Designing a minibinder against a DUF3617 family protein

The target is a DUF3617 family protein from Pseudoduganella albidiflava, or possibly one domain of it.

Target sequence: MWKVLCAGALLTSSAALALGAQPWAFEYRPFKGSYQIYGGSLGDTIRPTNRSRNIQYNVKGPVARQMFDSMGPDLKNVCGADDEQRLRQRADVACTFSAKNGYSCTFGFDLVTGRSIAGSIC

The site spans strands, loops and a helical stretch of the target, mixing aromatic and aliphatic side chains with polar ones. All structures and binding effects here come from computation, not from laboratory measurement.

Starting binder, 67 residues: FDLLPDKLEVELYYAESPDPEAFPQVLRRISNNDDGSRTLEHQLSFPAKDDGKLKYFNIFIKLRFKR

The predicted pose of the binder on its target:
């Protein structure tokens, strides 16, 4: 009669071990954020129009942590930043960290021109 | 176009690289589509320091919105 065919089964566990050691590769990864669309400015928002239309993004979680960690050092005495709510900025990007709220970053764009703009104000 | 767009599609992507030329070279682009919608493509790039190693972090944003 036939012999045992079950030999080809079960090295799938070996693949799981390889995942922990993969080399870095350049790769875009999707993530989620929230946004607001407004006209005027963040200090004086109005209803958007064809001539005045902006978007503000807020991102949280691992992406925000990576952004925050990329922006040193902490700013002190700016926008109420202190040891409990830490602030870092680079160009139009601002990121905060607190133990209560975690990491958060904001940035924006002018939707008419495509230019980068701030996503928060002091 | 006097409120939030009725249809807004948002795609957000991120990457990091030791080579800034690894990212697409589109800093921003505004396109008008045949159906009256607009497409905006944005990149936000900045250098990152990690223990003396320079790398770059990039957020790629693609927006499509119409009336």
């Amino acid at each position: 009669m036939w012999k045992v065919l079950c030999a080809g089964a079960l090295l799938t566990s070996s693949a799981a071990l390889a995942l922990g050691a993969q080399p870095w590769a350049f790769e875009y990864r999707p993530f989620k954020g929230s946004y607001q669309i407004y006209g005027g400015s963040l200090g004086d928002t109005i209803r958007p129009t064809n001539r005045s239309r902006n978007i503000q993004y807020n991102v949280k979680g691992p992406v925000a942590r990576q952004m925050f960690d990329s922006m040193g050092p902490d700013l002190k005495n700016v926008c109420g930043a202190d040891d409990e709510q830490r602030l870092r900025q680079r160009a139009d990007v601002a990121c905060t960290f607190s133990a209560k709220n975690g990491y958060s970053c904001t940035f924006g764009f002018d939707l008419v021109t495509g230019r980068s703009i701030a996503g928060s104000i002091c | 176009f006097d409120l939030l767009p009725d249809k807004l599609e948002v795609e957000l992507y991120y990457a990091e690289s030791p080579d800034p030329e690894a990212f697409p070279q589109v800093l921003r682009r505004i396109s008008n589509n045949d159906d009256g919608s607009r497409t905006l493509e944005h990149q936000l790039s900045f250098p990152a320091k990690d223990d003396g190693k320079l790398k770059y972090f990039n957020i790629f944003i693609k927006l499509r919105f119409k009336r």

This design, which the model cannot place reliably on the target, is the initial baseline. Each variant makes one replacement in the binder and is compared with the baseline, the best design so far.

Q: What does Tyr14→Asn do in the binder's first strand?

A: The variant is predicted to bind worse. A large aromatic side chain becomes a small amide, but neither design docks convincingly, so contacts cannot explain the result.

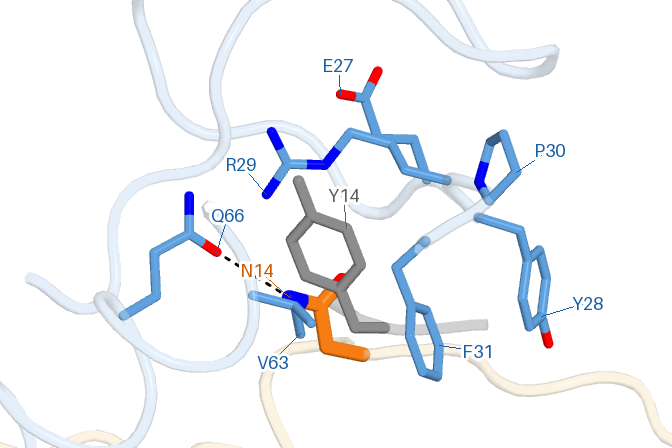
Tyr14→Asn near the target's Arg29, Phe31, Val63 and Gln66, with the old side chain gray, the new one orange and target residues blue. Throughout, dashed lines are the polar contacts of just the one model drawn; the text follows the consensus of the predictions, so the two can differ.

Q: And Tyr13→His, next door?

A: This is a poorer predicted binder. The ring is smaller and more polar, and the placement remains too uncertain to interpret.

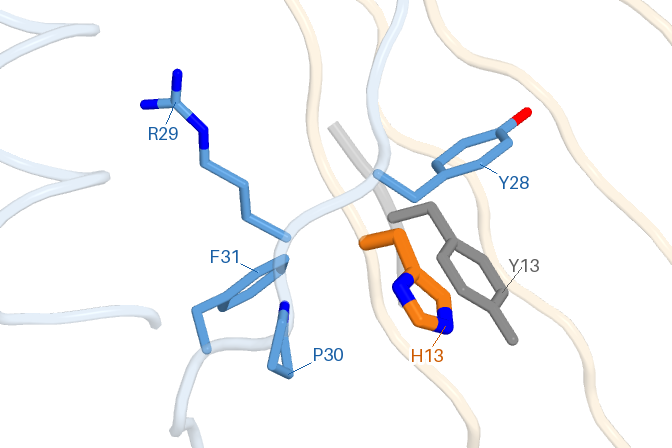
Tyr13→His beside the target's Tyr28, Arg29, Pro30 and Phe31.

Q: What about Phe1→Lys, at the binder's N-terminus?

A: It is computed to be unfavorable. A positive charge replaces a hydrophobic ring, again with no dependable pose to show why that matters.

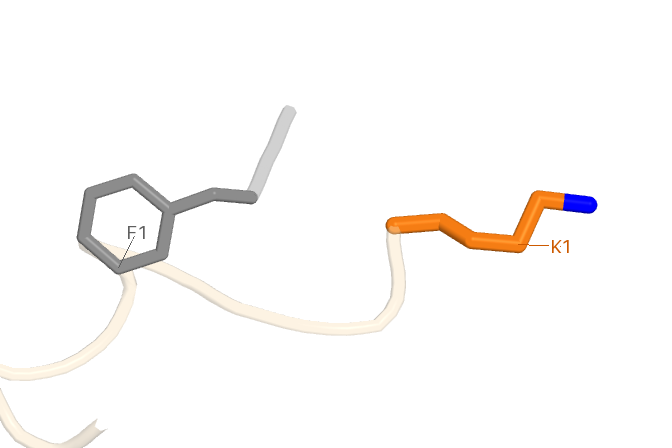
Phe1→Lys, with the old binder laid onto the new pose and no target residue close enough to draw.

Q: How does Glu16→Asp fare in the first strand?

A: The variant is less likely to bind, by the model. Shortening the side chain while keeping its negative charge leaves the pose unresolved.

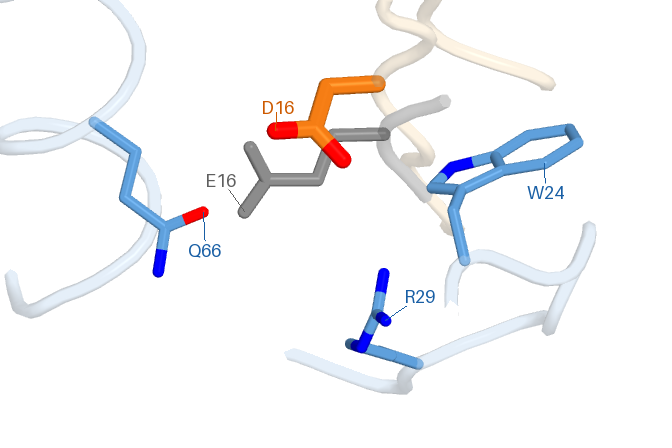
Glu16→Asp near the target's Trp24, Arg29 and Gln66.

Q: And Glu16→Ile?

A: This variant is predicted to bind far better and becomes the baseline. A credible pose appears, with Ile16 resting against the target's Gln66. Isoleucine is uncharged and, being β-branched, suits a strand. Since aspartate did not help, shedding the charge or steadying the strand may be what counts.

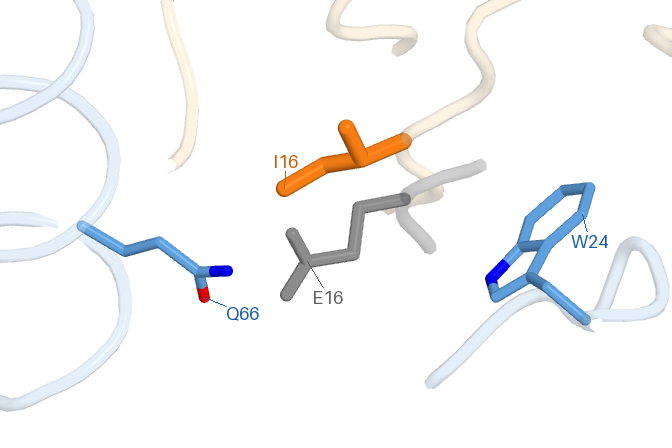
Ile replacing Glu16, with the target's Trp24 and Gln66.

Q: What does Tyr14→Asn do now, with Ile16 in place?

A: It is predicted to be severely damaging. In the baseline, Tyr14 pairs backbone to backbone with the target's Arg29, lies against Arg29, Phe31 and Val63, and hydrogen-bonds to Gln66. With asparagine, the model no longer finds a reliable pose. An amide can form hydrogen bonds, but probably lacks the reach and surface of the ring.

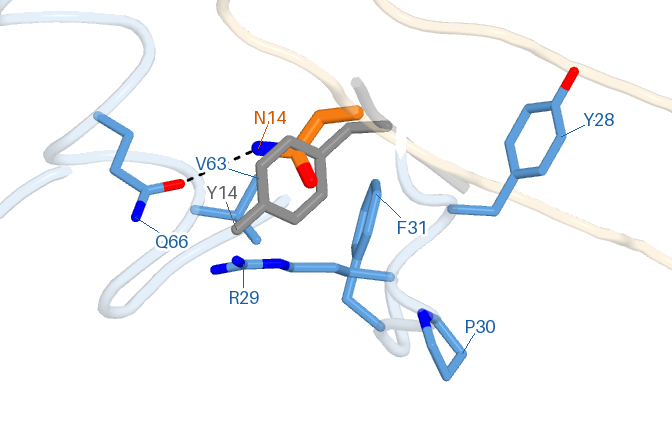
Tyr14→Asn among the target's Arg29, Phe31, Val63 and Gln66.

Q: What follows from Ala22→Leu, in the loop after that strand?

A: The result is a much poorer predicted binder. Ala22 sits against the target's Phe26, whereas the leucine variant has no settled placement. The loop may have little room for extra bulk.

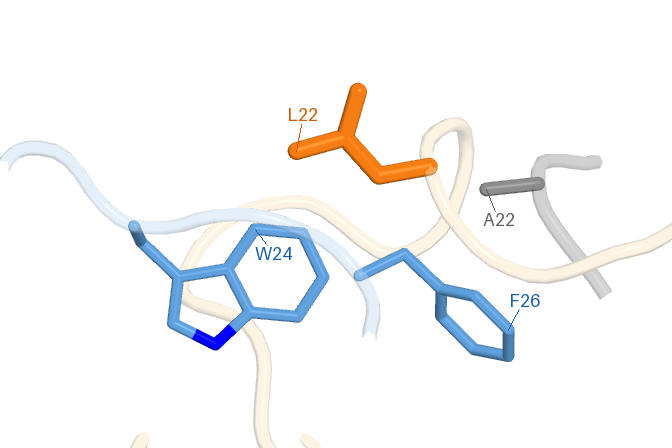
Ala22→Leu beside the target's Trp24 and Phe26.

Q: How about His42→Leu, in the third strand?

A: It is computed to be favorable, and Leu42 joins the baseline. Histidine touched the target's Phe109; leucine keeps that contact and adds Gly114. The binder's Leu12 now meets the target's Phe107, and binder Leu40 and Leu63 reach target Leu111, although binder Ile59 leaves target Phe31. A nonpolar side chain seems to seat the binder better on this hydrophobic patch.

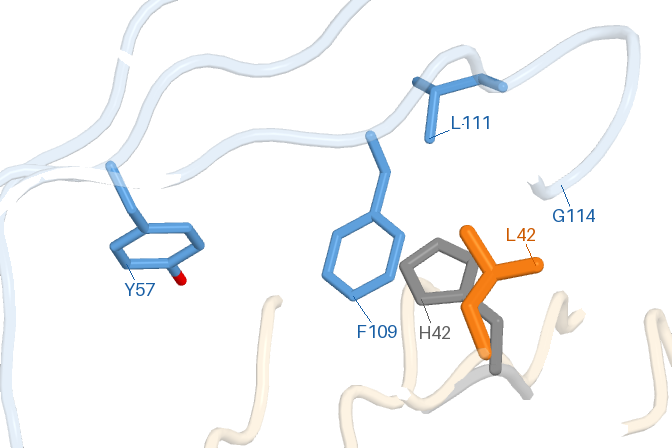
His42→Leu with the target's Tyr57, Phe109, Leu111 and Gly114.

Q: What happens with Ala22→Met?

A: The variant is predicted to bind worse. In this baseline Ala22 touches the target's Trp24, while methionine lies against Phe26 instead. The binder's Phe23 and Ile61 gain contacts, but its Ala15 loses target Phe26, its Pro24 loses target Tyr28, and its Asn58 no longer hydrogen-bonds to that tyrosine. Even flexible bulk appears to disturb the fit.

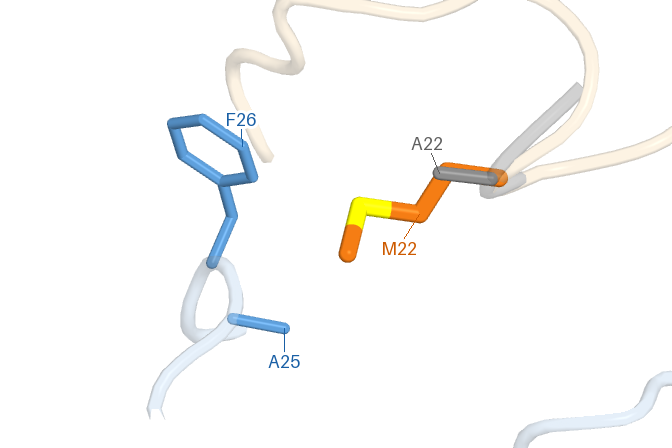
Ala22→Met near the target's Ala25 and Phe26, with the old binder laid onto the new pose.

Q: And Val26→Gln, further along the binder's loop?

A: It is predicted to be damaging. Valine had no consistent partner, and glutamine reaches the target's Arg115. Binder Ile61 also finds target Ile55, but binder Asn58 parts from target Tyr28, which may outweigh those gains.

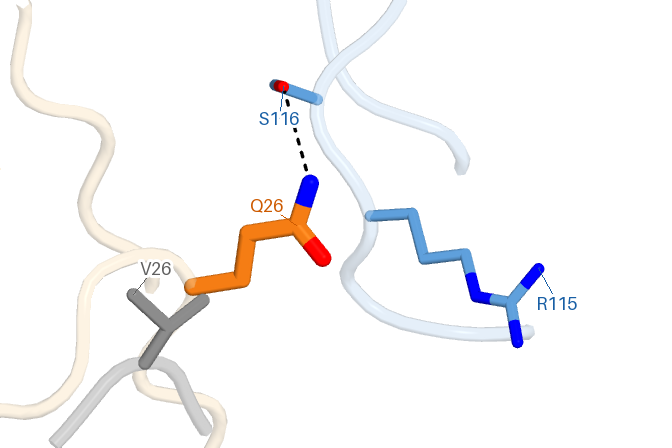
Val26→Gln near the target's Arg115 and Ser116, with the old binder laid onto the new pose.

Q: What does Leu42→Asn do?

A: The variant is far less likely to bind, by the model. Asparagine still touches the target's Phe109 and hydrogen-bonds to the backbone of Gly114. Yet binder Leu12 loses target Phe107 and binder Leu63 loses target Leu111, and new contacts from the binder's Phe1, Ala48 and Ile59 do not compensate. With histidine also inferior to leucine, this position seems to need hydrophobic surface more than a hydrogen bond.

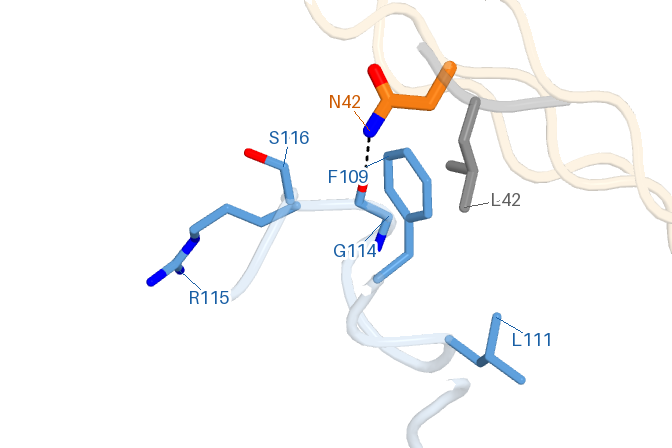
Leu42→Asn beside the target's Phe109, Leu111 and Gly114.

Q: What of Ala15→Ser, back in the first strand?

A: This is computed to be unfavorable. Alanine's methyl lies against the target's Phe26 and Tyr28; serine keeps only Tyr28. That tyrosine also loses the binder's Pro24 and Asn58, while gaining its Phe23. A hydroxyl is probably a poor match for these aromatic neighbors.

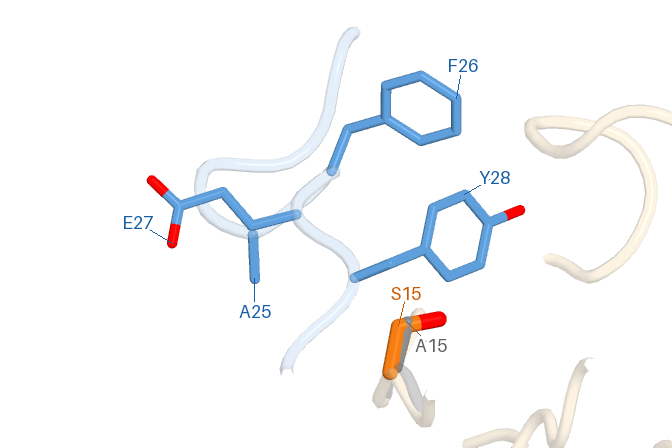
Ala15→Ser with the target's Phe26 and Tyr28.

Q: How does Leu63→Val fare in the fourth strand?

A: It gives a poorer predicted binder. Leucine presses against the target's Leu111, which the shorter valine only grazes, suggesting that reach matters. Binder Val10 gains target Ile55, but binder Pro24 and Asn58 let go of target Tyr28.

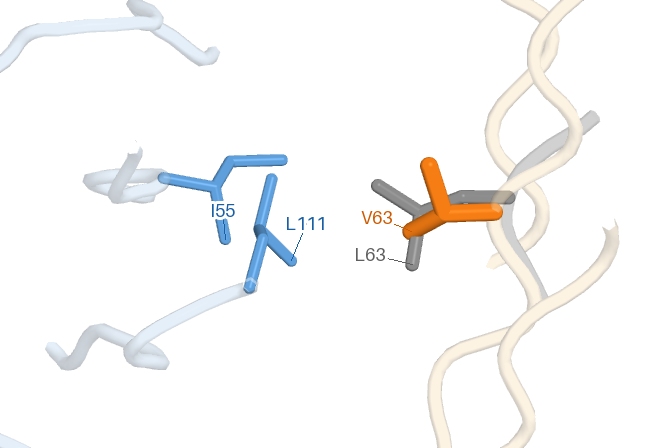
Leu63→Val near the target's Ile55 and Leu111.

Q: And Ala22→Ile?

A: The variant is predicted to bind worse. Though larger than alanine, isoleucine merely brushes the target's Trp24, and binder Asn58 loses its hold on target Tyr28. Leucine, methionine and isoleucine all fall short here, so a small residue probably suits the loop's shape.

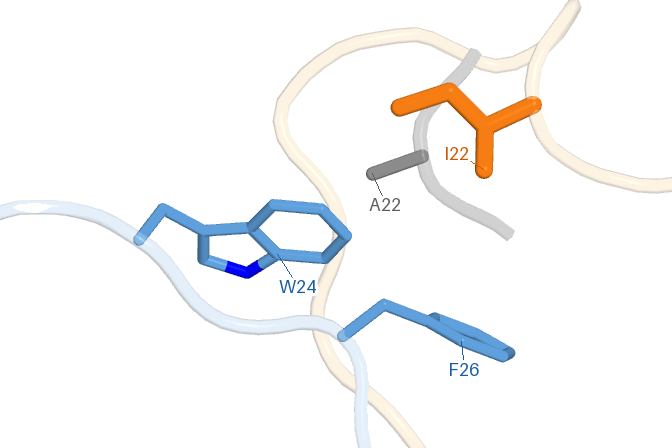
Ala22→Ile beside the target's Trp24 and Phe26.

Q: What does Leu44→Met do in the third strand?

A: It is predicted to be advantageous and is carried into the baseline. Methionine keeps leucine's contacts with the target's Phe107, Phe109 and Ser116 but gives up Val93. The binder's Val10 and Ile61 both gain the target's Ile55. An unbranched, flexible chain may adapt better to the phenylalanines, though poorer variants also reached Ile55, so that gain alone is no explanation.

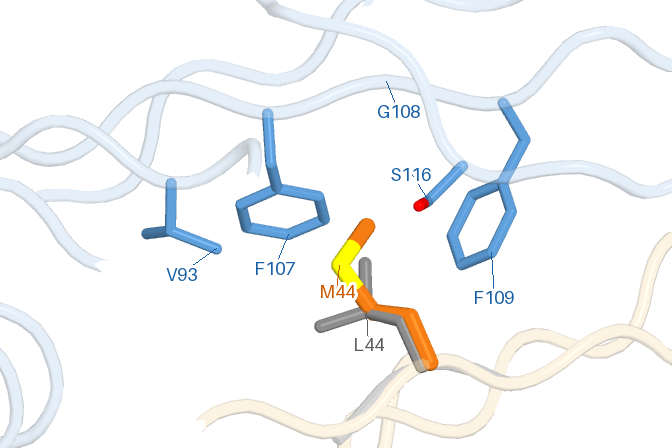
Leu44→Met among the target's Val93, Phe107, Phe109 and Ser116.

Q: What about Asp50→Val, later in that strand?

A: The variant is less likely to bind, by the model. Neither side chain has a lasting contact with the target. At the target's Tyr28, the binder's Pro24 and Asn58 drop away and its Phe23 moves in, so any effect is presumably indirect.

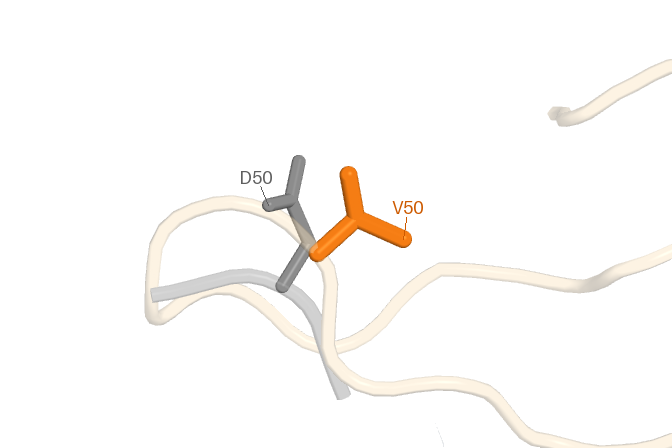
Asp50→Val, with no target residue close enough to draw.

Q: And Gln25→Asn, in the binder's loop?

A: It is computed to be unfavorable, although neither amide engages the target consistently. Binder Ser17 gains target Phe26, but binder Val10 and Pro24 lose their partners, and binder Arg28 loses its hydrogen bond to the backbone of target Leu111. The contacts do not reveal why a shorter side chain would cause this.

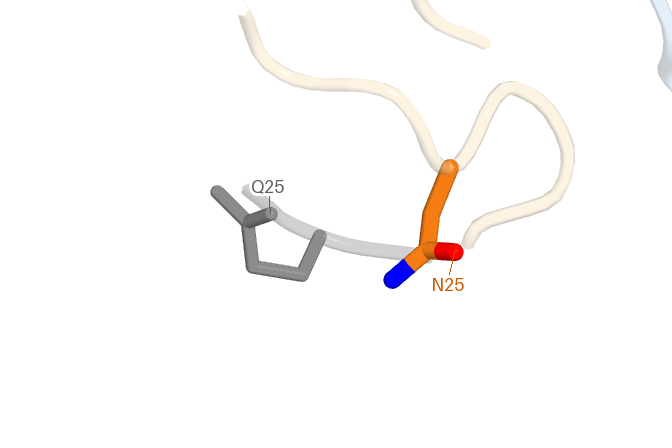
Gln25→Asn, with the old binder laid onto the new pose and no target residue near enough to show.

Q: What happens with Asn58→His, in the fourth strand?

A: This variant is a poorer predicted binder. Asparagine both touches and hydrogen-bonds to the target's Tyr28, while histidine leans on Phe26 instead. Binder Pro24 also leaves that tyrosine, although binder Ser17 and Phe23 gain contacts. The compact amide likely offers a geometry that the ring cannot match.

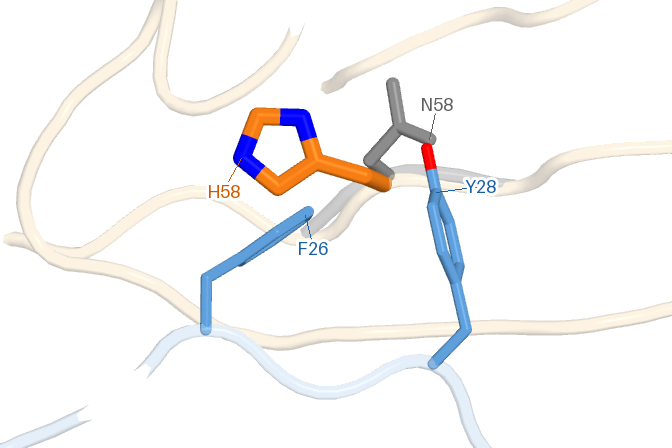
Asn58→His with the target's Phe26 and Tyr28.

The best design overall carries Glu16→Ile + His42→Leu + Leu44→Met. It is predicted to bind far better than the start, with a confidently modelled interface.

Final sequence: FDLLPDKLEVELYYAISPDPEAFPQVLRRISNNDDGSRTLELQMSFPAKDDGKLKYFNIFIKLRFKR

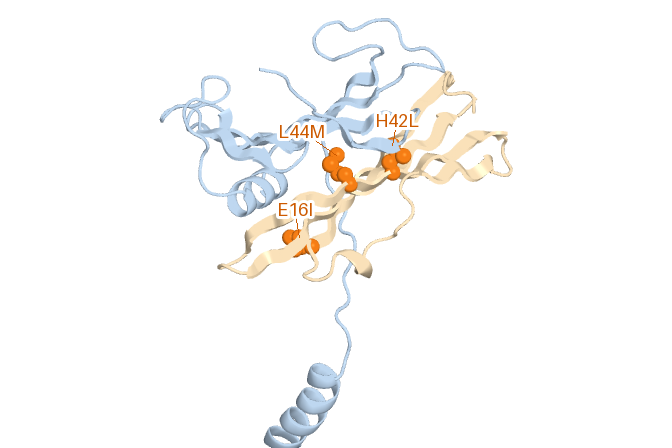
The whole final complex, with the target pale blue, the binder pale orange and side chains that differ from the start as orange spheres.

What, then, does this target want? The predictions favor a first strand that pairs its backbone, at binder Leu12 and Tyr14, with the target's Phe31 and Arg29. They favor tyrosine at binder position 14 and an uncharged, strand-friendly isoleucine at 16, both against the target's Gln66.

Across the target's Phe107, Phe109 and Leu111, the model prefers hydrophobic side chains with enough reach: binder Leu42, Met44 and Leu63. Beside the target's Phe26 and Tyr28, it prefers small ones: alanine at binder positions 15 and 22, and a hydrogen-bonding asparagine at 58. The binder's Arg28, bonded to the backbone of target Leu111 and Val112, and its Phe46, against target Met67, Met71, Arg90 and Val93, also carry the modelled interface, though neither was varied.

The predictions disfavor acidic residues at binder position 16, polar ones at 15 and 42, bulk at 22, and shorter side chains at 14 and 63. They also counsel care with binder positions 25, 26 and 50, where replacements cost predicted binding even though the original residues have no regular contact with the target.